Engineer: The target is the SpoVT-AbrB domain-containing protein from Bacillota.

Target sequence: MEKRIAKIIVGAAGGTAGNGSKTYKISIPSAWIKEIGIDEKQREVELTFDGENIILSRLTTMTEFAEQKLALGHDVRAIRYYDEQKLCTLINVDFTDKTLKAENYTDHLIKTAFGKNALPTWSDLEAFLEERCIPRSRAGLREYLEAIGVEEYDPVEIIKKTQGRMAEDQQWLEMEVLG

Starting minibinder sequence: GGEDDLLTKEDLEEIIRRFREEARRRGLSPDDLRRFNRFINRLSRLAGVNSPNEATFDEAEKFVREIAEEILKRILENNPDMLEKLLRIVREVR

Backbone model:
């Protein structure tokens, strides 16, 4: 384990006079950047804040994400969002640690699960899945759930039964357990 | 004057607040309010404010038009001036 004391560089936010916004920057040791596999041509990274720590990580591909989580023994699934027979969004989901990575396969962003949101959260996934289900507030919900064989309101279990199909469009979901 | 009038999370929240006020003013039915809430959720999810390529106000107007025409079709037929009002709200928040 290597440690370093570093100083945050504080500056004024560009572009808006009198706003009072500040920017914060820090230099990262080049040896650490090389070791985690970031290079000068692919300089985007993921920042994760857990309420106490900021973690900087290399961006993984959809395949790398799924393989790494499967190697940990996690419950990893692929969710495929279609318009008729055309794949619009692939979502690789780790149900054990509630992380995910998504990739769009169409430029028609309205047909995608997350549009321009490149870093969807678990909350974003929950909202998307619930949008493809009968509303929680619908009259007769309990009778509906009993009719499809689902014990309680759970969008994942509902979608297993309905594929998220709705009368308003031709979109639907397929879920595959990976591993 | 910042870079291309980027849409902050705070700007999107204000747009949504004013969109909800407009829906309340029009007295939408419970079923139409459900569709309106779906429109709001889609707009929030599609704006992309969590990434380095955050949406601009111009992109927000495009998304509002496209999502509203798809999800709010019946509402817009019964409220023909509503789409332009929603787009004006986006521009006014800018």

Analyst: All structures and changes in binding here are predictions, not measurements.

Engineer: What is the expected effect of Phe63→Gly, in the binder's third helix?

Analyst: It is expected to diminish binding. Phe63 rests against the target's Leu109, and with glycine the binder has no reliable placement. Glycine removes that hydrophobic contact and may also loosen the helix. The starting design remains the parent.

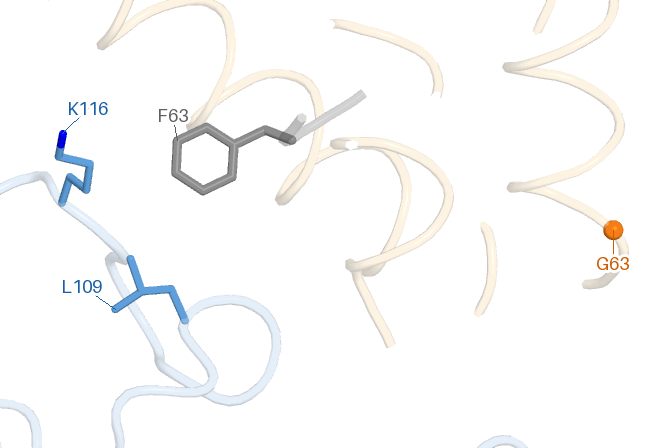
Phe63→Gly overlaid on the parent's pose near target Leu109 and Lys116, with the old residue gray, the new one orange and the target's residues blue. Dashes in these pictures mark polar contacts in a single prediction; some don't hold up in repeat predictions, and the text doesn't count them.

Engineer: Up, down or flat: how does Arg34→Tyr, in the second helix, affect binding?

Analyst: Down, in the prediction. Arg34 has no steady partner on the target, yet the mutant's pose is uncertain. The contacts don't explain this result.

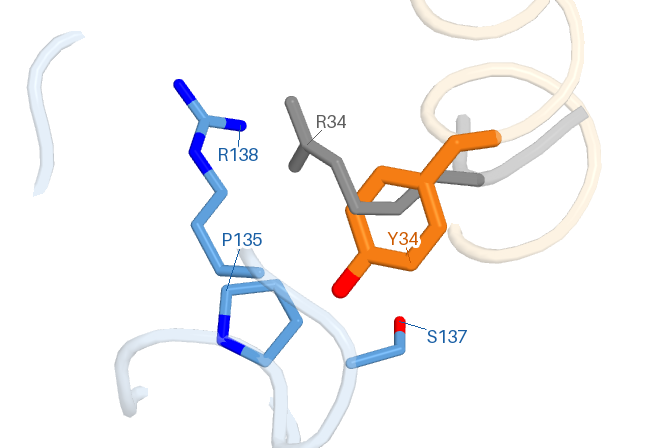
Arg34→Tyr, with target Pro135, Ser137 and Arg138.

Engineer: How is the favourability of binding affected by Glu59→Arg, in the third helix?

Analyst: It is predicted to fall. Glu59 lies against the target's Lys116 and forms a salt bridge with it, while the mutant has no dependable pose. Arginine probably turns that attraction into repulsion.

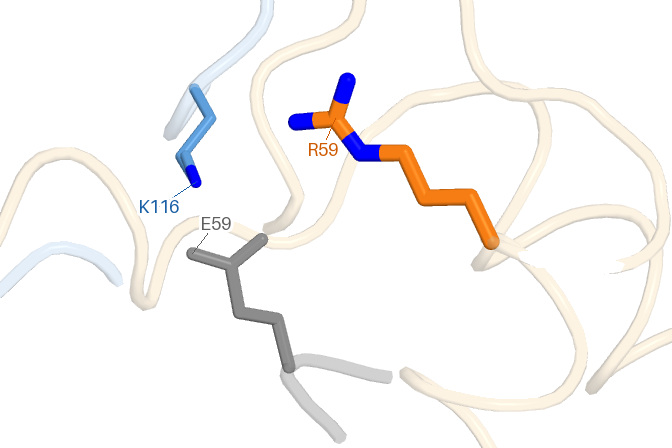
Glu59→Arg overlaid on the parent's pose, with target Lys116.

Engineer: What effect should Glu59→Lys have?

Analyst: It is expected to weaken binding. Again the binder cannot be placed with confidence. Both positive replacements do worse than glutamate, which suggests that the negative charge facing the target's Lys116 matters.

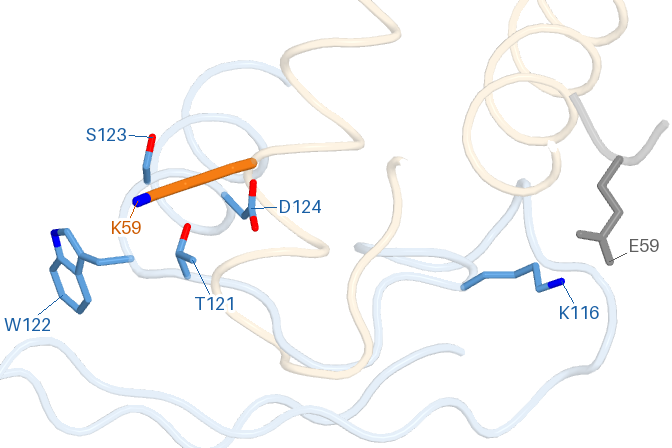
Glu59→Lys overlaid on the parent's pose, with target Lys116, Trp122 and Asp124.

Engineer: Does binding go up, down or stay flat with Leu46→Trp, in the second helix?

Analyst: Predicted binding goes down. Leu46 sits against the target's Phe114, and its backbone hydrogen-bonds to the backbone of target Lys116. The mutant has no clear pose, perhaps because the bulky indole keeps the backbones apart.

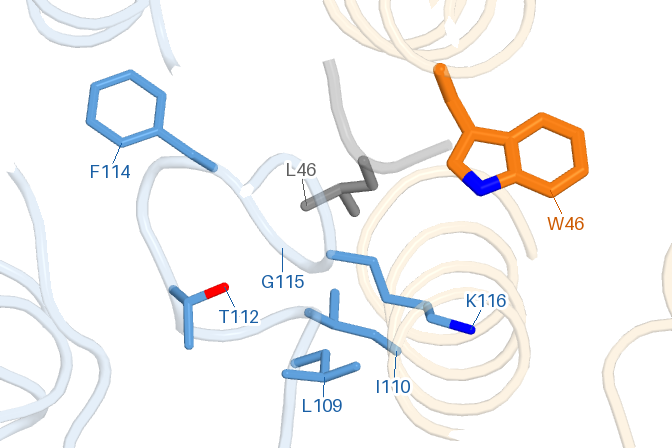
Leu46→Trp overlaid on the parent's pose, with target Ile110, Phe114 and Lys116.

Engineer: What happens to the favourability of binding with Ala55→Met, in the loop between those helices?

Analyst: It rises greatly in the prediction. Alanine makes no steady contact, whereas methionine reaches the target's Lys116. Its long, flexible side chain plausibly adds packing against the lysine's hydrocarbon stretch. The gain comes even though the binder's Arg42 loses its hydrogen bond to the backbone of target Ile110. This mutant becomes the parent.

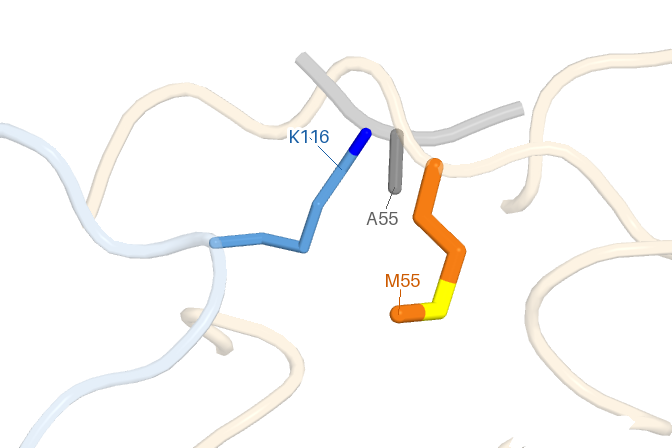
Ala55→Met, with target Lys116.

Engineer: On that parent, what is the expected effect of Leu46→Glu?

Analyst: It is expected to diminish binding sharply. Leu46 now nestles against the target's Ile110, Phe114 and Gly115, keeping its backbone bond to Lys116. Glutamate leaves the pose unresolved, probably because burying a charge on this nonpolar patch is costly.

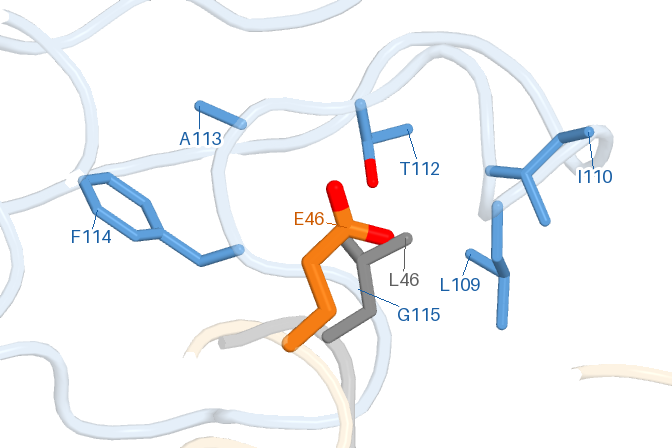
Leu46→Glu overlaid on the parent's pose, with target Ile110, Phe114 and Gly115.

Engineer: Up, down or flat for Arg42→Tyr, in the second helix?

Analyst: Far down, as modelled. In this parent Arg42 lies against the target's Glu131 and forms a salt bridge with it, despite the like charge of target Arg132 nearby. The mutant has no trustworthy pose. A neutral, rigid ring cannot supply that bridge and may fit poorly.

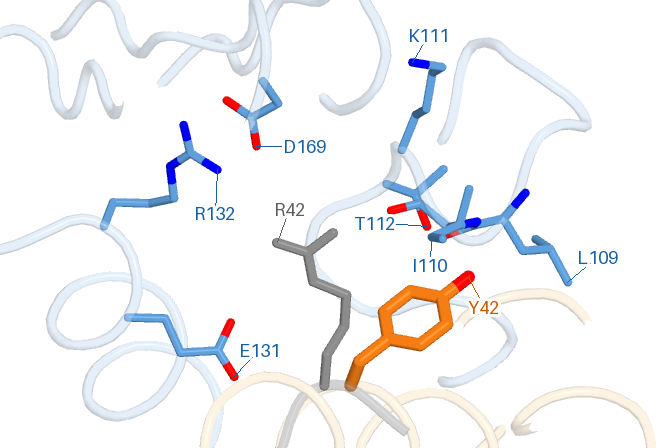
Arg42→Tyr, with target Ile110, Glu131 and Arg132.

Engineer: How does Arg45→Lys, in the same helix, affect the favourability of binding?

Analyst: It is predicted to drop steeply. Arg45 hydrogen-bonds to the target's Ala113 backbone, leans on its Phe128 and pairs with its Glu131. Lysine keeps the charge, but no convincing pose emerges. The site seems to need arginine's flat guanidinium group, which can donate hydrogen bonds in several directions.

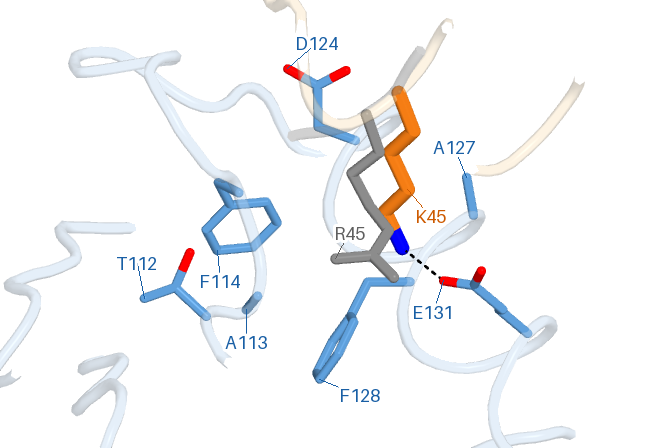
Arg45→Lys, with target Ala113, Phe128 and Glu131.

Engineer: What is expected from Phe63→Asn?

Analyst: Much weaker predicted binding. In this parent the ring contacts the target's Leu109, Ile110 and Lys116, and with asparagine the placement becomes uncertain. Together with the glycine mutant, this suggests that the position needs hydrophobic bulk.

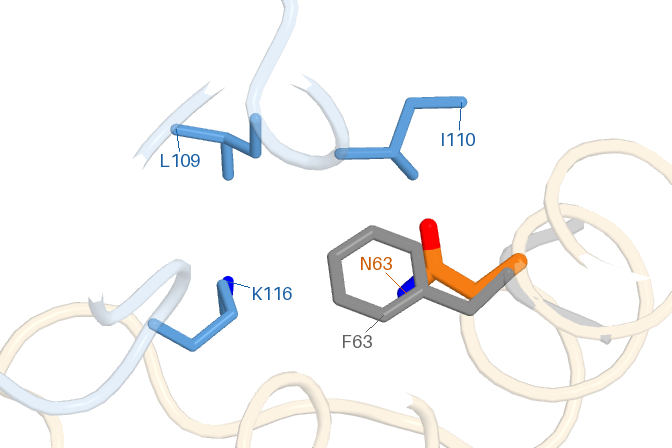
Phe63→Asn overlaid on the parent's pose, with target Leu109, Ile110 and Lys116.

Engineer: Is binding up, down or flat with Ser51→Pro, in the binder's loop?

Analyst: Far down, by prediction. Ser51 only grazes the target's Asn117 and Leu119, so its contacts hardly explain why the mutant lacks a reliable pose. Proline may force an unsuitable bend in the loop.

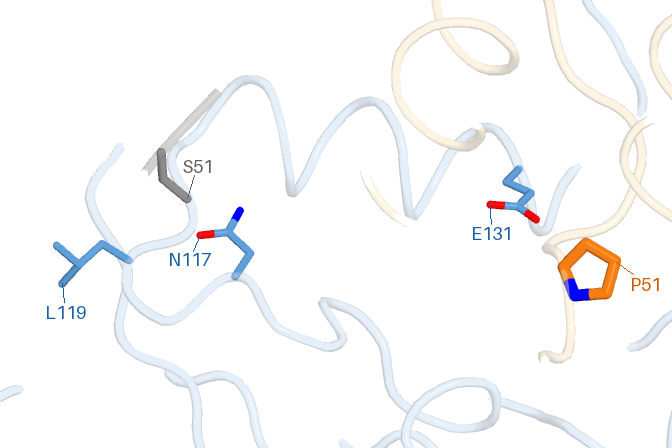
Ser51→Pro overlaid on the parent's pose, with target Asn117 and Leu119.

Engineer: How does the favourability of binding respond to Leu46→Pro?

Analyst: It is computed to fall a long way. No dependable pose replaces leucine's fit against the target's Ile110, Phe114 and Gly115. Proline tends to distort helices and could also displace the backbone that bonds to target Lys116. Leucine appears to combine the right size, polarity and backbone shape.

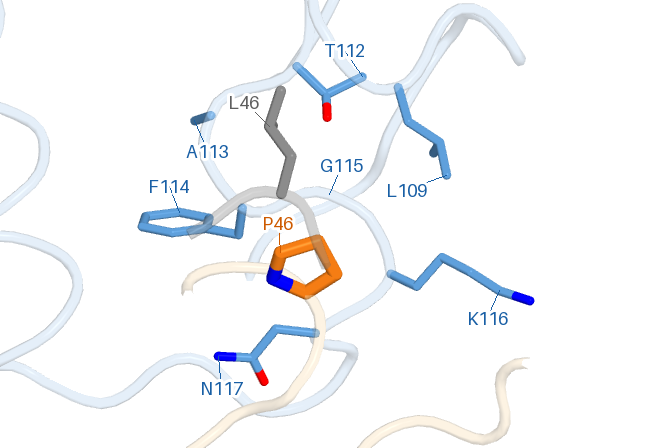
Leu46→Pro, with target Phe114, Gly115 and Lys116.

Engineer: What is the expected effect of Ile67→Tyr, in the third helix?

Analyst: It is expected to diminish binding greatly. Either residue contacts the target's Ile110, but the surroundings change. The binder's Phe63 loses target Leu109 and Lys116, and its Glu66 loses target Ile110. The binder's Arg38 gains a salt bridge to target Asp169 while nearing the positive target Arg132, and binder Arg42 gains a hydrogen bond to target Tyr81. The larger ring seems to disturb packing that these polar contacts cannot replace.

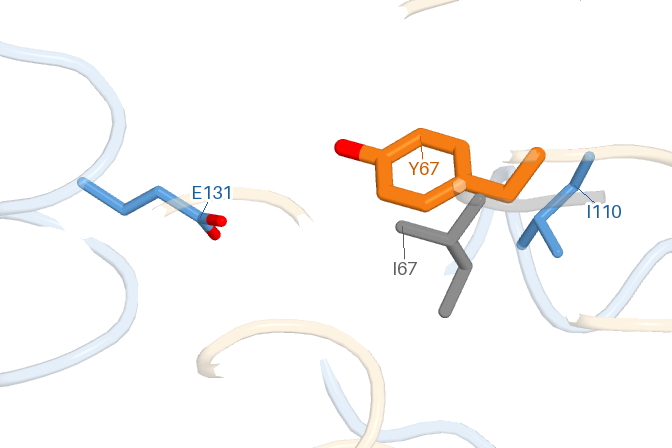
Ile67→Tyr, with target Ile110 and Glu131.

Engineer: Up, down or flat for Arg42→Pro?

Analyst: Sharply down, in the prediction. Proline cannot make arginine's salt bridge to the target's Glu131, and the mutant's placement is unclear. Lacking a backbone amide hydrogen, it may also kink the helix carrying the binder's Arg45 and Leu46.

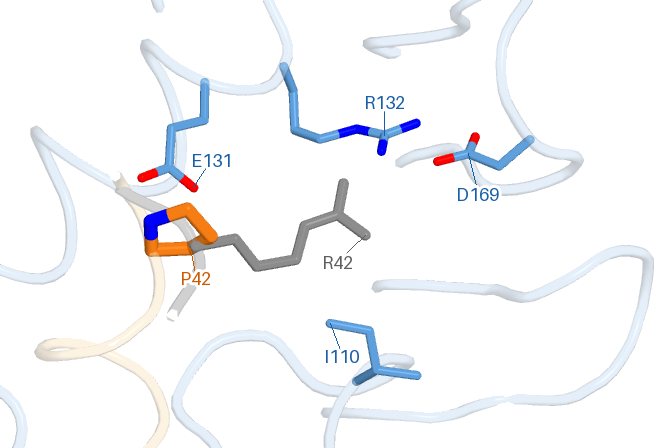
Arg42→Pro, with target Ile110, Glu131 and Arg132.

Engineer: How is the favourability of binding affected by Arg42→Ser?

Analyst: It is predicted to fall steeply. Serine is short and neutral, unsuited to reaching the target's Glu131, and again no firm pose appears. Since it is gentler on a helix than proline, losing the arginine side chain probably matters in itself.

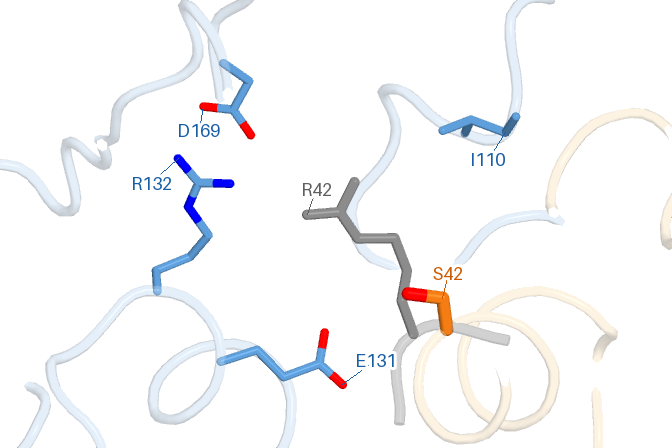
Arg42→Ser, with target Ile110, Glu131 and Arg132.

Engineer: What effect should Glu54→Pro have, in the binder's loop?

Analyst: It is expected to enhance binding. Both residues only brush the target's Lys116. Elsewhere, the binder's Arg42 regains its hydrogen bond to the target's Ile110 backbone and gives up its salt bridge to Glu131, while binder Met55 and Phe63 stop packing against target Lys116. That exchange doesn't clearly explain the gain, though proline may hold this part of the loop in a useful shape. This mutant, which keeps Met55, becomes the parent.

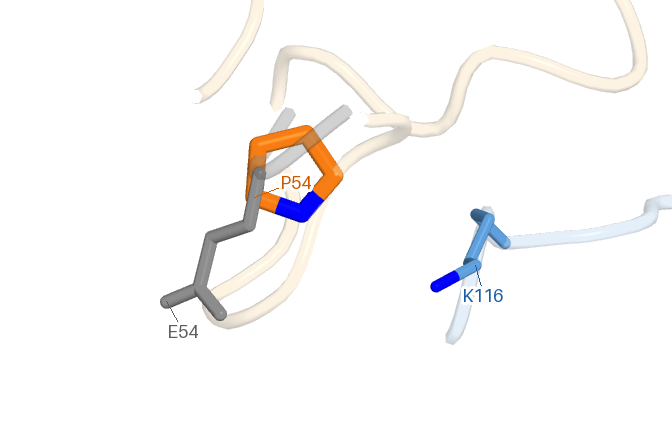
Glu54→Pro, with target Lys116.

Engineer: Does Arg42→Leu send binding up, down or leave it flat?

Analyst: Far down, as modelled. Leucine touches the target's Ile110 but cannot hydrogen-bond to its backbone as arginine does, and the contact with target Glu131 disappears. The binder shifts: its Leu46 leaves target Phe114 and Gly115 for Leu109 and loses the backbone bond to Lys116. A new salt bridge from binder Arg34 to target Glu168 apparently cannot compensate. Arg42 probably helps keep the helix aligned.

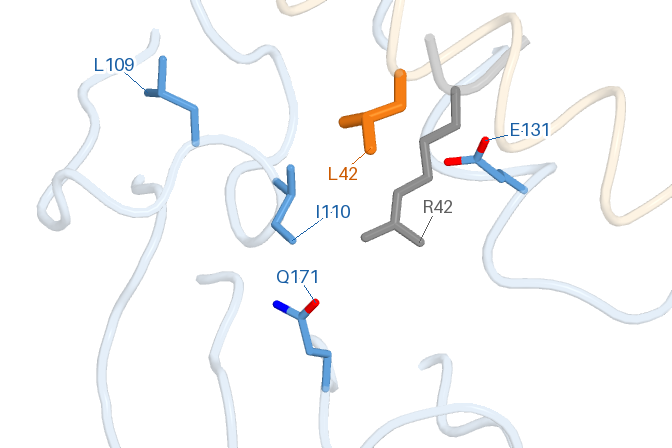
Arg42→Leu, with target Leu109, Ile110 and Glu131.

Engineer: What happens to the favourability of binding with Glu70→Gln, in the third helix?

Analyst: It is predicted to rise. Glu70 sits near the target's Asp169, which is also negative. Glutamine is similar in size but neutral, and only skims target Ile110 and Glu168, so relief of repulsion is the likely reason. The binder's Met55 also takes over from Phe63 against target Leu109, and binder Glu66 gains a hydrogen bond to target His108. The substitution is kept.

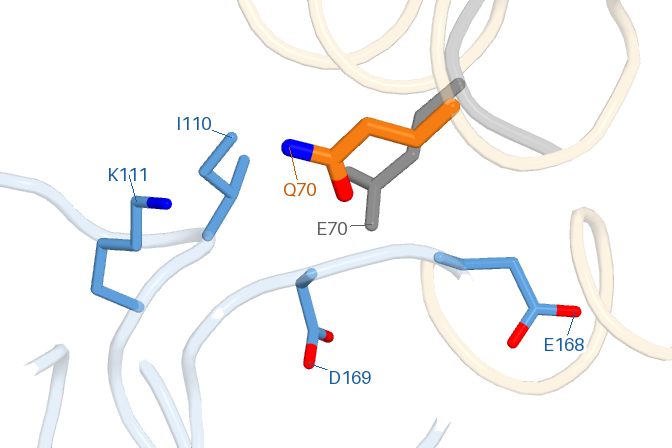
Glu70→Gln, with target Ile110, Glu168 and Asp169.

Engineer: Which design is best overall?

Analyst: The one combining Glu54→Pro, Ala55→Met and Glu70→Gln. It is predicted to bind far better than the start, with a confidently modelled interface.

Its sequence: GGEDDLLTKEDLEEIIRRFREEARRRGLSPDDLRRFNRFINRLSRLAGVNSPNPMTFDEAEKFVREIAEQILKRILENNPDMLEKLLRIVREVR

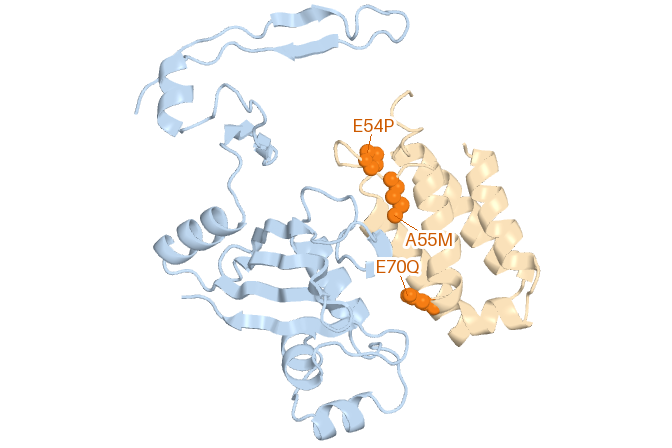
The whole final complex, with the target pale blue, the binder pale orange and the binder's Pro54, Met55 and Gln70 side chains as orange spheres.

Engineer: What does this target want from a binder?

Analyst: The predictions favour a close fit to the target's stretch from His108 to Ala118, with charged partners around it. On the binder's second helix, they favour arginines at 42 and 45, which bond to the backbones of target Ile110 and Ala113 and both meet its Glu131. Position 46 suits leucine, lying against target Phe114 and Gly115 with a backbone bond to Lys116. The binder's Arg35 and Arg38 pair with target Glu168, though no mutant tests them.

On the third helix, the predictions favour hydrophobic Phe63 and Ile67 against target Ile110, an acid at 59 facing target Lys116, and a neutral amide at 70 near target Glu168 and Asp169. Binder Glu66 adds a hydrogen bond to target His108. In the loop, they favour proline at 54, methionine at 55 against target Leu109, and serine at 51, which bonds to the target's Ala118 backbone.

They disfavour replacing Arg42 or Arg45, a positive charge at 59, a small or polar residue at 63, tryptophan or glutamate at 46, and tyrosine at 34 or 67. Proline depends on its position: it is predicted to help at 54 and to cost heavily at 42, 46 and 51.